Scientist: The target is a bacterial DUF3467 domain-containing protein.

Target sequence: MSGELRLDIDKETAKGHYSNLAVFSHTPSEFFLDFALVQPQGVAQVVARIITSPQHAKALMRSLADNIRKYEAQYGPIPDLPGGLPKPEGPQA

Starting minibinder: SGDIDEEAVLEILRGIDEELLERKVAREVERIVERYAERTGFEEGNVVFVFDYERRLRMWAELIVEDVKTQEEAEEKAREVLEEYLQ

Folding the sequences together gives this model.
């Protein structure tokens, strides 16, 4: 059975982390996908960091969009939430 | 003790105005993100924050219940939190 690829997840990883804040950044060679939890006591902690290539980050974006379309086809449109920090969309005068 | 009624604590916290809480949390998150960007040296990032009123109050109730020993202590702490949002 050598040479076969498997995807496994251990029990601790399978528990996952709830995240309500994401920060995406990069260098020329790497993307950092930081997922954090902002708690009611004003503490925010990064609970997971994924480091990947720019090529993989682009593929992840497309794959997530595709999975969201499948979800909406089965369960209906995901409403837009008024959450999240607005990014400045241009220079302020 | 471990017999604290978390739902009673949550009901007290539901006295907090949702719009006021959202505005205060948004300002707080902006400061957190600014400091994080400065510490990490990455200034080209995008930020996504999702405010969920119900989930935030439930997390708060859980933290209160974990921090105290009696129902009376838990409800008093929840009232103290609520009072900060009335002033």
């Amino acid at each position: 059975m050598s040479g076969e690829l498997r995807l496994d997840i251990d029990k601790e990883t399978a528990k996952g982390h709830y995240s309500n804040l994401a920060v995406f950044s990069h260098t020329p060679s790497e993307f950092f996908l930081d997922f954090a939890l902002v708690q009611p006591q004003g503490v925010a902690q990064v609970v997971a960091r994924i480091i990947t290539s720019p090529q993989h980050a682009k593929a992840l974006m497309r794959s997530l969009a595709d999975n969201i379309r499948k979800y909406e086809a089965q369960y209906g449109p995901i409403p837009d939430l008024p959450g999240g920090l607005p990014k400045p969309e241009g220079p302020q005068a | 003790s471990g017999d604290i009624d978390e739902e009673a604590v949550l009901e007290i916290l539901r006295g907090i105005d949702e719009e006021l809480l959202e505005r205060k949390v948004a300002r707080e998150v902006e400061r957190i993100v600014e400091r994080y960007a400065e510490r990490t040296g990455f200034e080209e990032g995008n930020v996504v924050f999702v405010f969920d009123y119900e989930r935030r109050l439930r997390m708060w109730a859980e933290l209160i219940v974990e921090d105290v020993k009696t129902q009376e202590e838990a409800e008093e702490k929840a009232r103290e939190v609520l009072e900060e949002y009335l002033q």

Colleague: Every structure and binding outcome here is computed, and none is measured.

Scientist: The first candidate, R55Y, replaces an arginine in the binder's third helix that rests against target Tyr18. How does it bind compared with the starting template?

Colleague: It is predicted to bind far more weakly, so Arg55 stays. The complex cannot be placed reliably, which leaves the cause uncertain. Perhaps a rigid ring cannot follow arginine's flexible path along Tyr18.

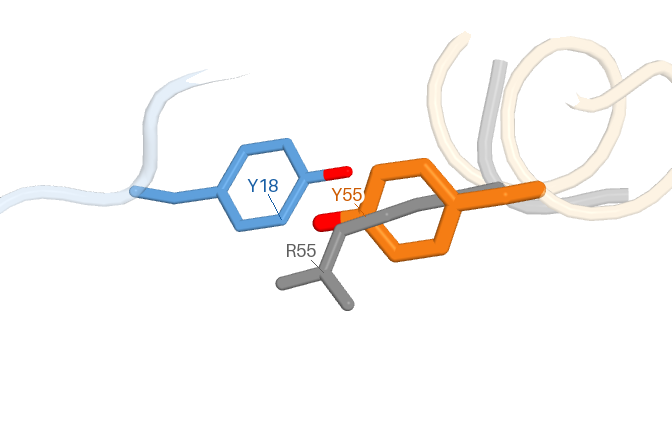
R55Y beside target Tyr18, with the old side chain gray, the new one orange and the target's residues blue. Dashes in these pictures mark polar contacts in a single prediction; some don't hold up in repeat predictions, and the text doesn't count them.

Scientist: Binder Val33, in the second helix, touches target Leu21, and binder Phe42, in a loop, touches target Ser25. Is V33Y with F42S a gain-of-binding variant?

Colleague: No, predicted binding is about neutral. Tyr33 meets target Val23, while Ser42 only grazes Ser25. Their separate effects are unknown, and neither is kept.

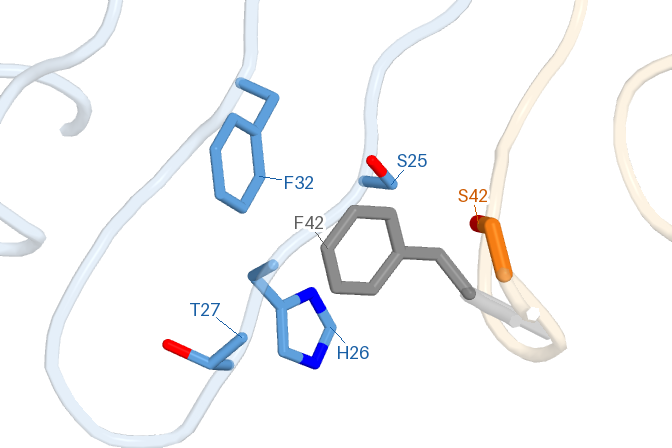
F42S near target Ser25, Thr27 and Phe32.

Scientist: Phe49, on the binder's strand, lies against target Asn20, Leu21 and Val38. How would F49I change engagement?

Colleague: It weakens predicted engagement, so Phe49 stays. No dependable bound arrangement emerges, though a shorter, branched side chain plausibly fills the ring's space poorly.

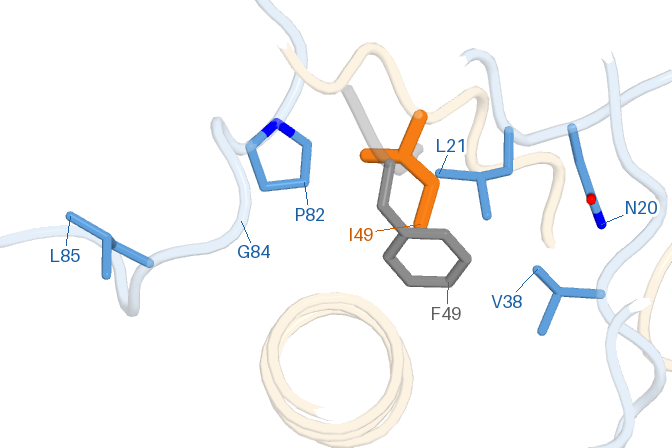
F49I near target Asn20, Leu21 and Val38.

Scientist: Binder Arg56, in the third helix, hydrogen-bonds to the backbone of target Gln39 and touches neighboring Pro40. How does R56Y compare?

Colleague: It is expected to bind more tightly and becomes the template. Tyr56 gives up the hydrogen bond but lies against both residues. Aromatic rings often pair well with proline, which may explain the gain.

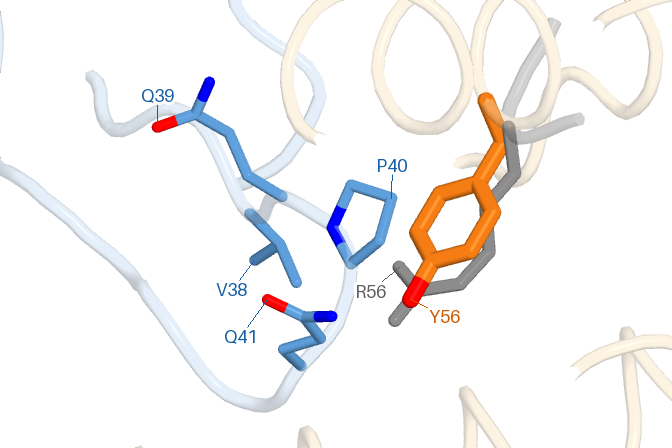
R56Y beside target Gln39 and Pro40.

Scientist: Val47, on the binder's strand, only brushes target Leu21, Ala22, Val23 and Leu85. Does V47I gain binding?

Colleague: No, the prediction is essentially neutral, and Val47 stays. Isoleucine merely skims Leu21 and Ala22, so its extra carbon probably buries little.

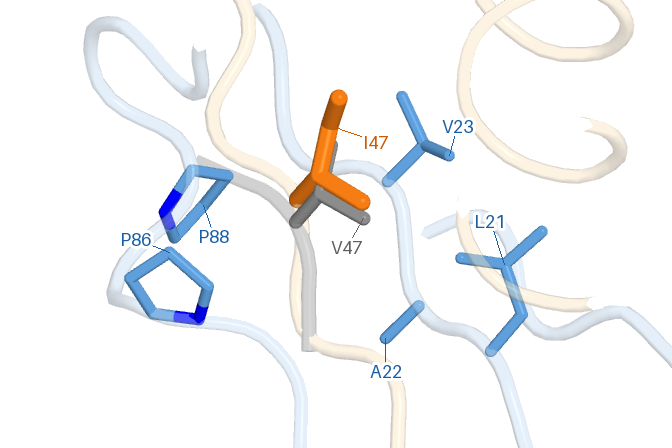
V47I near target Leu21, Ala22 and Val23.

Scientist: Binder Asp3 sits in a loop without lasting target contact. What would D3E do to engagement?

Colleague: It leaves modelled engagement much the same and is not kept. Glu3 preserves the charge and likewise finds no partner.

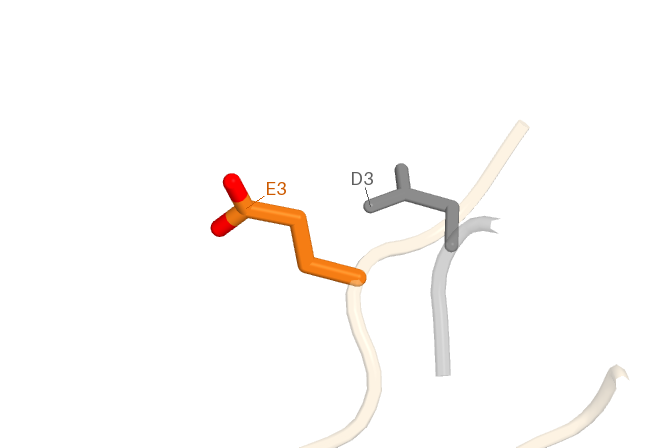
D3E, with no target residue close enough to draw.

Scientist: Glu30, in the template's second helix, has no persistent target contact. How does E30L bind?

Colleague: About as the template does, by prediction, so Glu30 stays. Leucine reaches target Pro86, but that nonpolar contact apparently adds little.

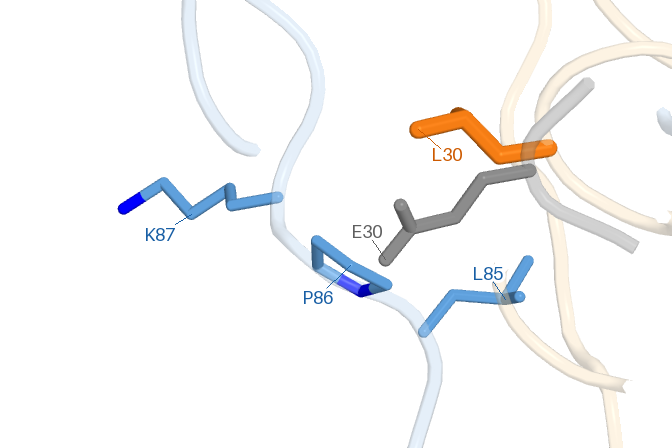
E30L near target Leu85, Pro86 and Lys87.

Scientist: F49L replaces the binder ring lying against target Asn20, Leu21 and Val38. Is this candidate a gain?

Colleague: No, it loses predicted binding and is dropped. Leucine touches target Leu21 and Leu85 but no longer presses against Asn20 or Val38, and binder Val33 loses Leu21. Hydrophobicity alone seems insufficient without the ring's breadth.

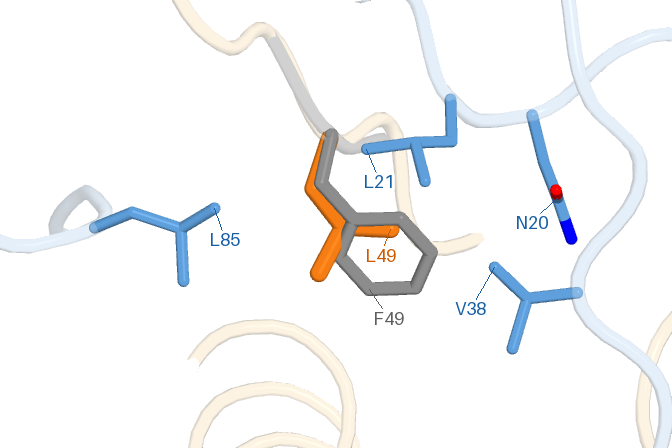
F49L among target Asn20, Leu21, Val38 and Leu85.

Scientist: Binder Gly45, in the loop before the strand, grazes target Pro86. How would G45N change engagement?

Colleague: It strengthens computed engagement and joins the template. Asn45 only brushes target Phe24, Ser25 and His26, which hardly explains the gain. The effect may be indirect: binder Tyr36 now touches target Val46 and hydrogen-bonds to target Arg49, while binder Phe42 trades target Val23 for Phe32.

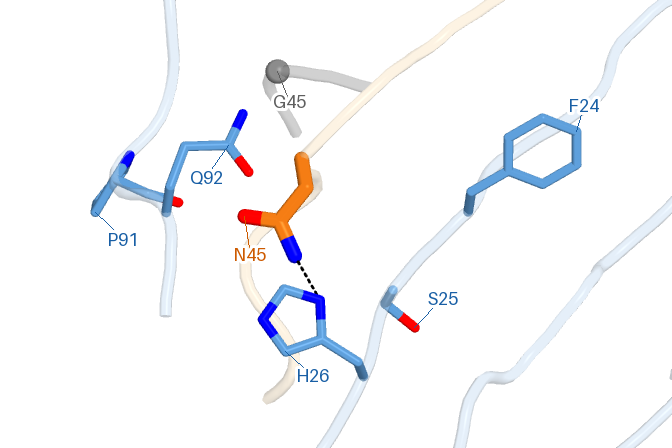
G45N near target Phe24, Ser25 and His26.

Scientist: Binder Ile32, in the second helix, touches target Ala44, and binder Phe42 meets target Ser25, Thr27 and Phe32. How does I32M with F42P compare?

Colleague: The pair is predicted to bind more weakly and is set aside. Met32 still reaches Ala44, while Pro42 has no lasting contact. Proline may constrain the loop unfavorably, but either substitution could be responsible.

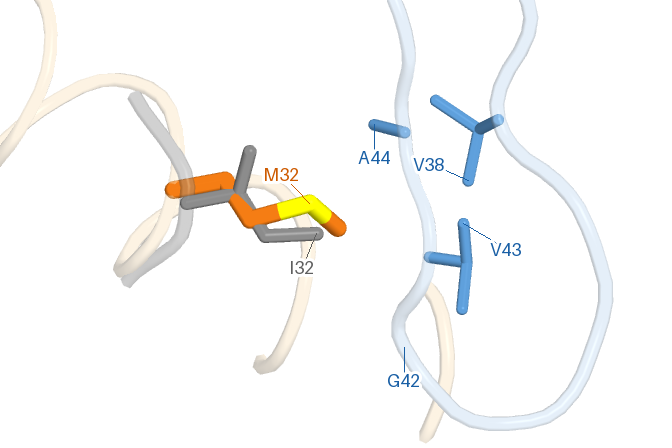
I32M near target Val38 and Ala44.

Scientist: Binder Val29, in the second helix, rests on target Val38 and Leu85. Should V29F count as a gain?

Colleague: No, it loses modelled binding, so Val29 stays. Phe29 takes over target Asn20, Leu21 and Val38, and binder Phe49 loses those same partners. The rings appear to compete for one space.

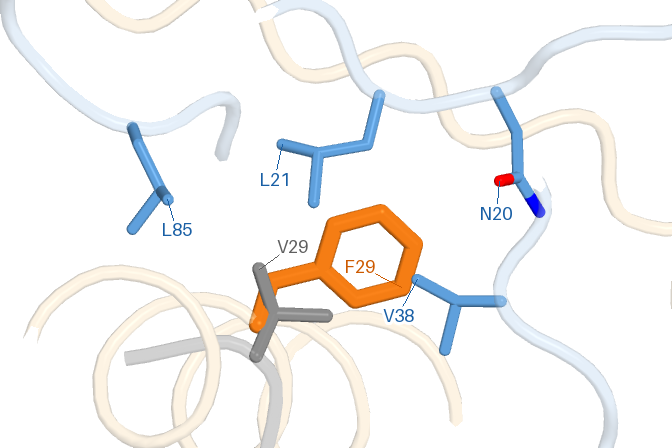
V29F beside target Asn20, Leu21 and Val38.

Scientist: Binder Phe42 still meets target Ser25, Thr27 and Phe32. How would F42N alone affect engagement?

Colleague: Predicted engagement is roughly unchanged, and the template stands. Asn42 retains only Ser25, suggesting that this position does not need a ring.

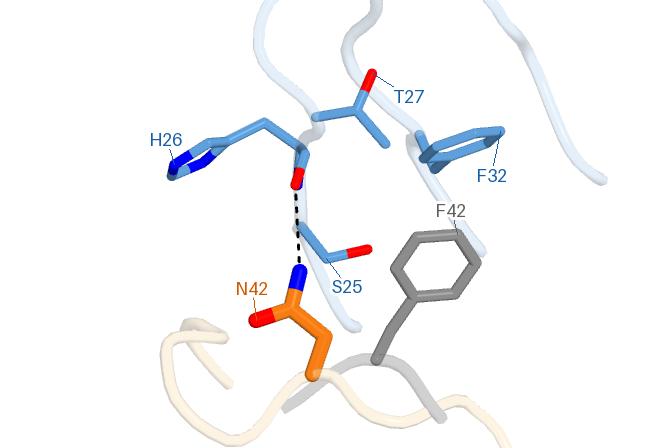
F42N near target Ser25, Thr27 and Phe32.

Scientist: Binder Glu28, in the second helix, just skims target Gly42. How does E28S bind?

Colleague: It is expected to bind much as the template does and is not kept. Serine makes no sustained contact, but there is probably little to lose.

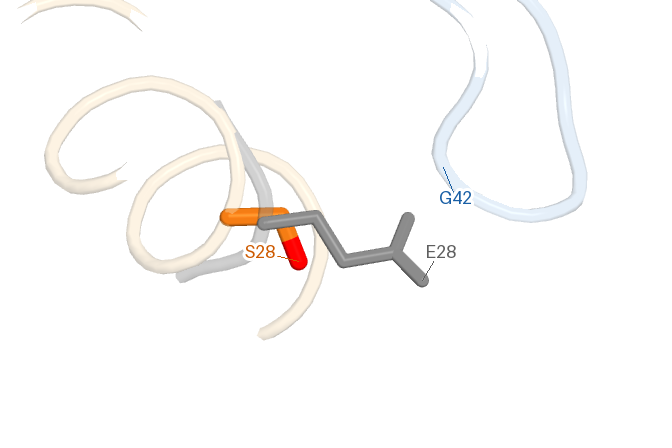
E28S near target Gly42.

Scientist: Binder Glu28 and Glu30 lightly touch target Gly42 and Leu85, respectively. Does E28W with E30Y gain binding?

Colleague: No, the computed effect is about neutral, so both glutamates stay. Trp28 covers target Val38, Gly42, Val43 and Ala44, and Tyr30 meets target Leu85, Lys87 and Pro88. The contacts do not explain why so much added packing brings no benefit.

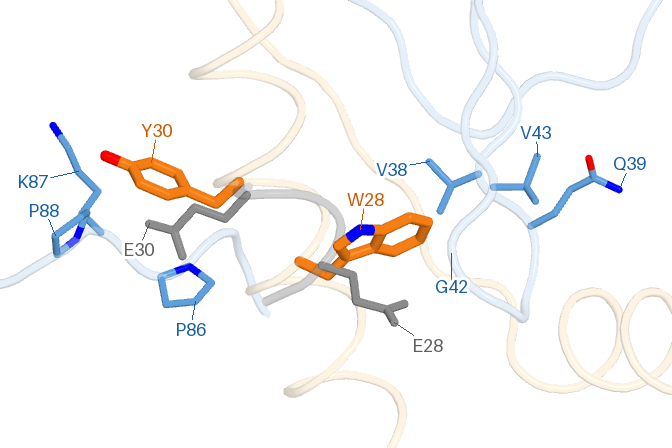
E28W and E30Y near target Val38, Gly42, Val43, Lys87 and Pro88.

Scientist: Binder Phe49 now sits against target Asn20, Leu21, Val38 and Leu85. What would F49R do to engagement?

Colleague: It weakens predicted engagement and is dropped. The arginine only grazes Asn20 and Leu21, and binder Val50 loses target Leu81. A charge probably suits this largely nonpolar patch poorly, and like isoleucine and leucine, arginine lacks the aromatic ring.

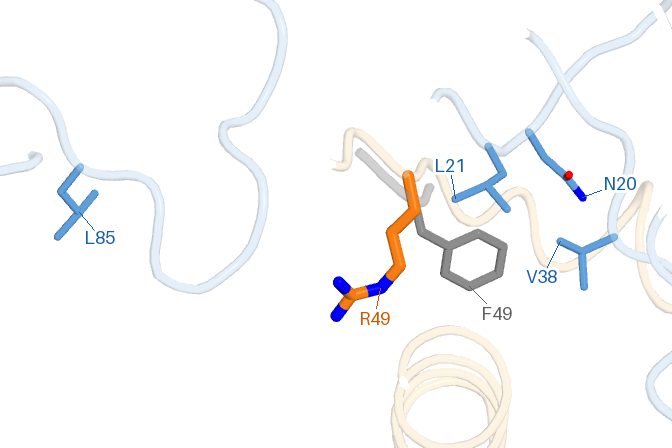
F49R among target Asn20, Leu21, Val38 and Leu85.

Scientist: Binder Thr40, in the second helix, has no regular partner on the target. How does T40E compare?

Colleague: It is modelled to bind more tightly and becomes the template. Glu40 forms a salt bridge with target Arg49, likely because it supplies both reach and opposite charge. Binder Tyr36 also settles against target Asp34, and binder Glu44 gains a backbone hydrogen bond to target Ser25.

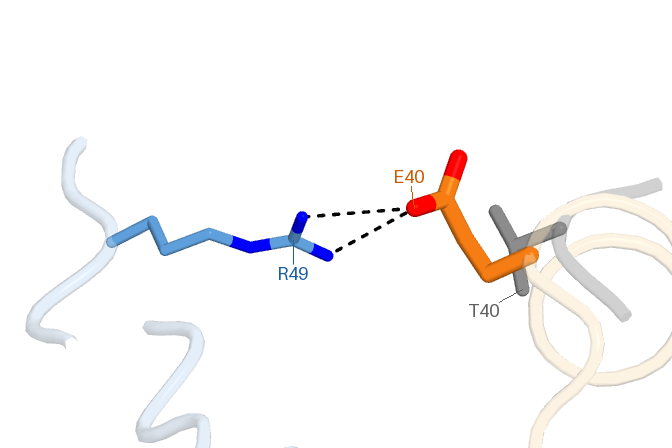
T40E beside target Arg49.

Scientist: In the binder's loop, Glu44 makes that backbone bond, while Asn45 brushes target Val23, Phe24 and Ser25. Is E44N with N45F a gain?

Colleague: Yes, it gains predicted binding, and both substitutions are kept. Asn44 preserves the backbone bond, and Phe45 lies against Val23 and Ser25. The ring may help by covering the target's strand, but neither substitution can be credited alone.

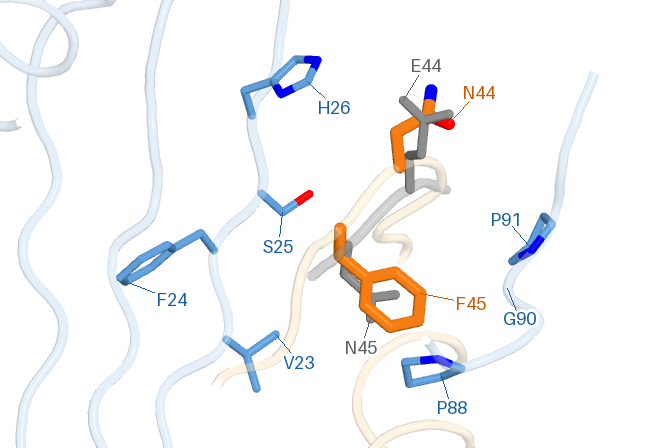
E44N and N45F near target Val23, Phe24 and Ser25.

Scientist: Binder Ala26, in the second helix, makes no lasting target contact. How would A26S change engagement?

Colleague: It leaves expected engagement about the same, so Ala26 stays. The new hydroxyl finds no steady partner on the target, which probably explains the indifference.

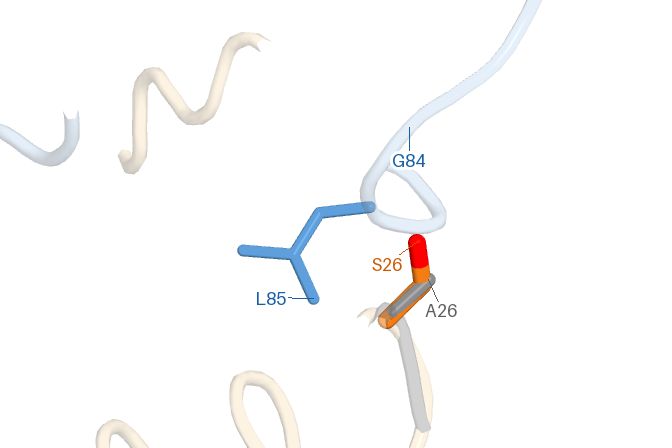
A26S near target Gly84 and Leu85.

Scientist: Which candidate ranks best overall?

Colleague: The one carrying T40E, E44N, G45F (by way of asparagine) and R56Y. It is predicted to bind far better than the start, with a confidently modelled interface.

Final sequence: SGDIDEEAVLEILRGIDEELLERKVAREVERIVERYAEREGFENFNVVFVFDYERYLRMWAELIVEDVKTQEEAEEKAREVLEEYLQ

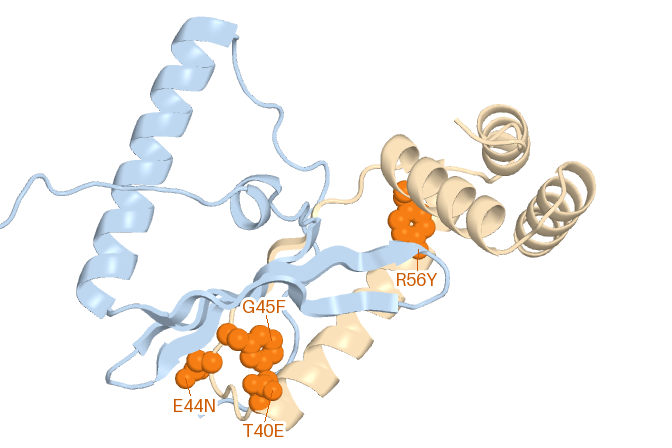
The final complex, with the target pale blue, the binder pale orange and side chains that differ from the start as orange spheres.

Scientist: What does this target want from a binder?

Colleague: The predictions favor strand pairing, with the backbones of binder Asn46, Val48 and Val50 bonded to those of target Phe24, Ala22 and Asn20. Alongside, they favor the binder's Phe49 ring over target Asn20, Leu21 and Val38, with a compact Val29 leaving it room.

In the binder's third helix, the preferred arrangement has Arg55 against target Tyr18, and aromatic Tyr56 joining Met59, Trp60 and Leu63 around target Pro40. In its second helix, Tyr36 hydrogen-bonds to target Asp34 and Arg49, and acidic Glu40 pairs with that arginine. In its loop, Asn44 and Phe45 are favored together.

The predictions argue against aliphatic or charged replacements for binder Phe49, a bulky ring at 29, tyrosine at 55, and Met32 combined with Pro42. Extra contacts from binder positions 28 and 30 bring no clear predicted gain.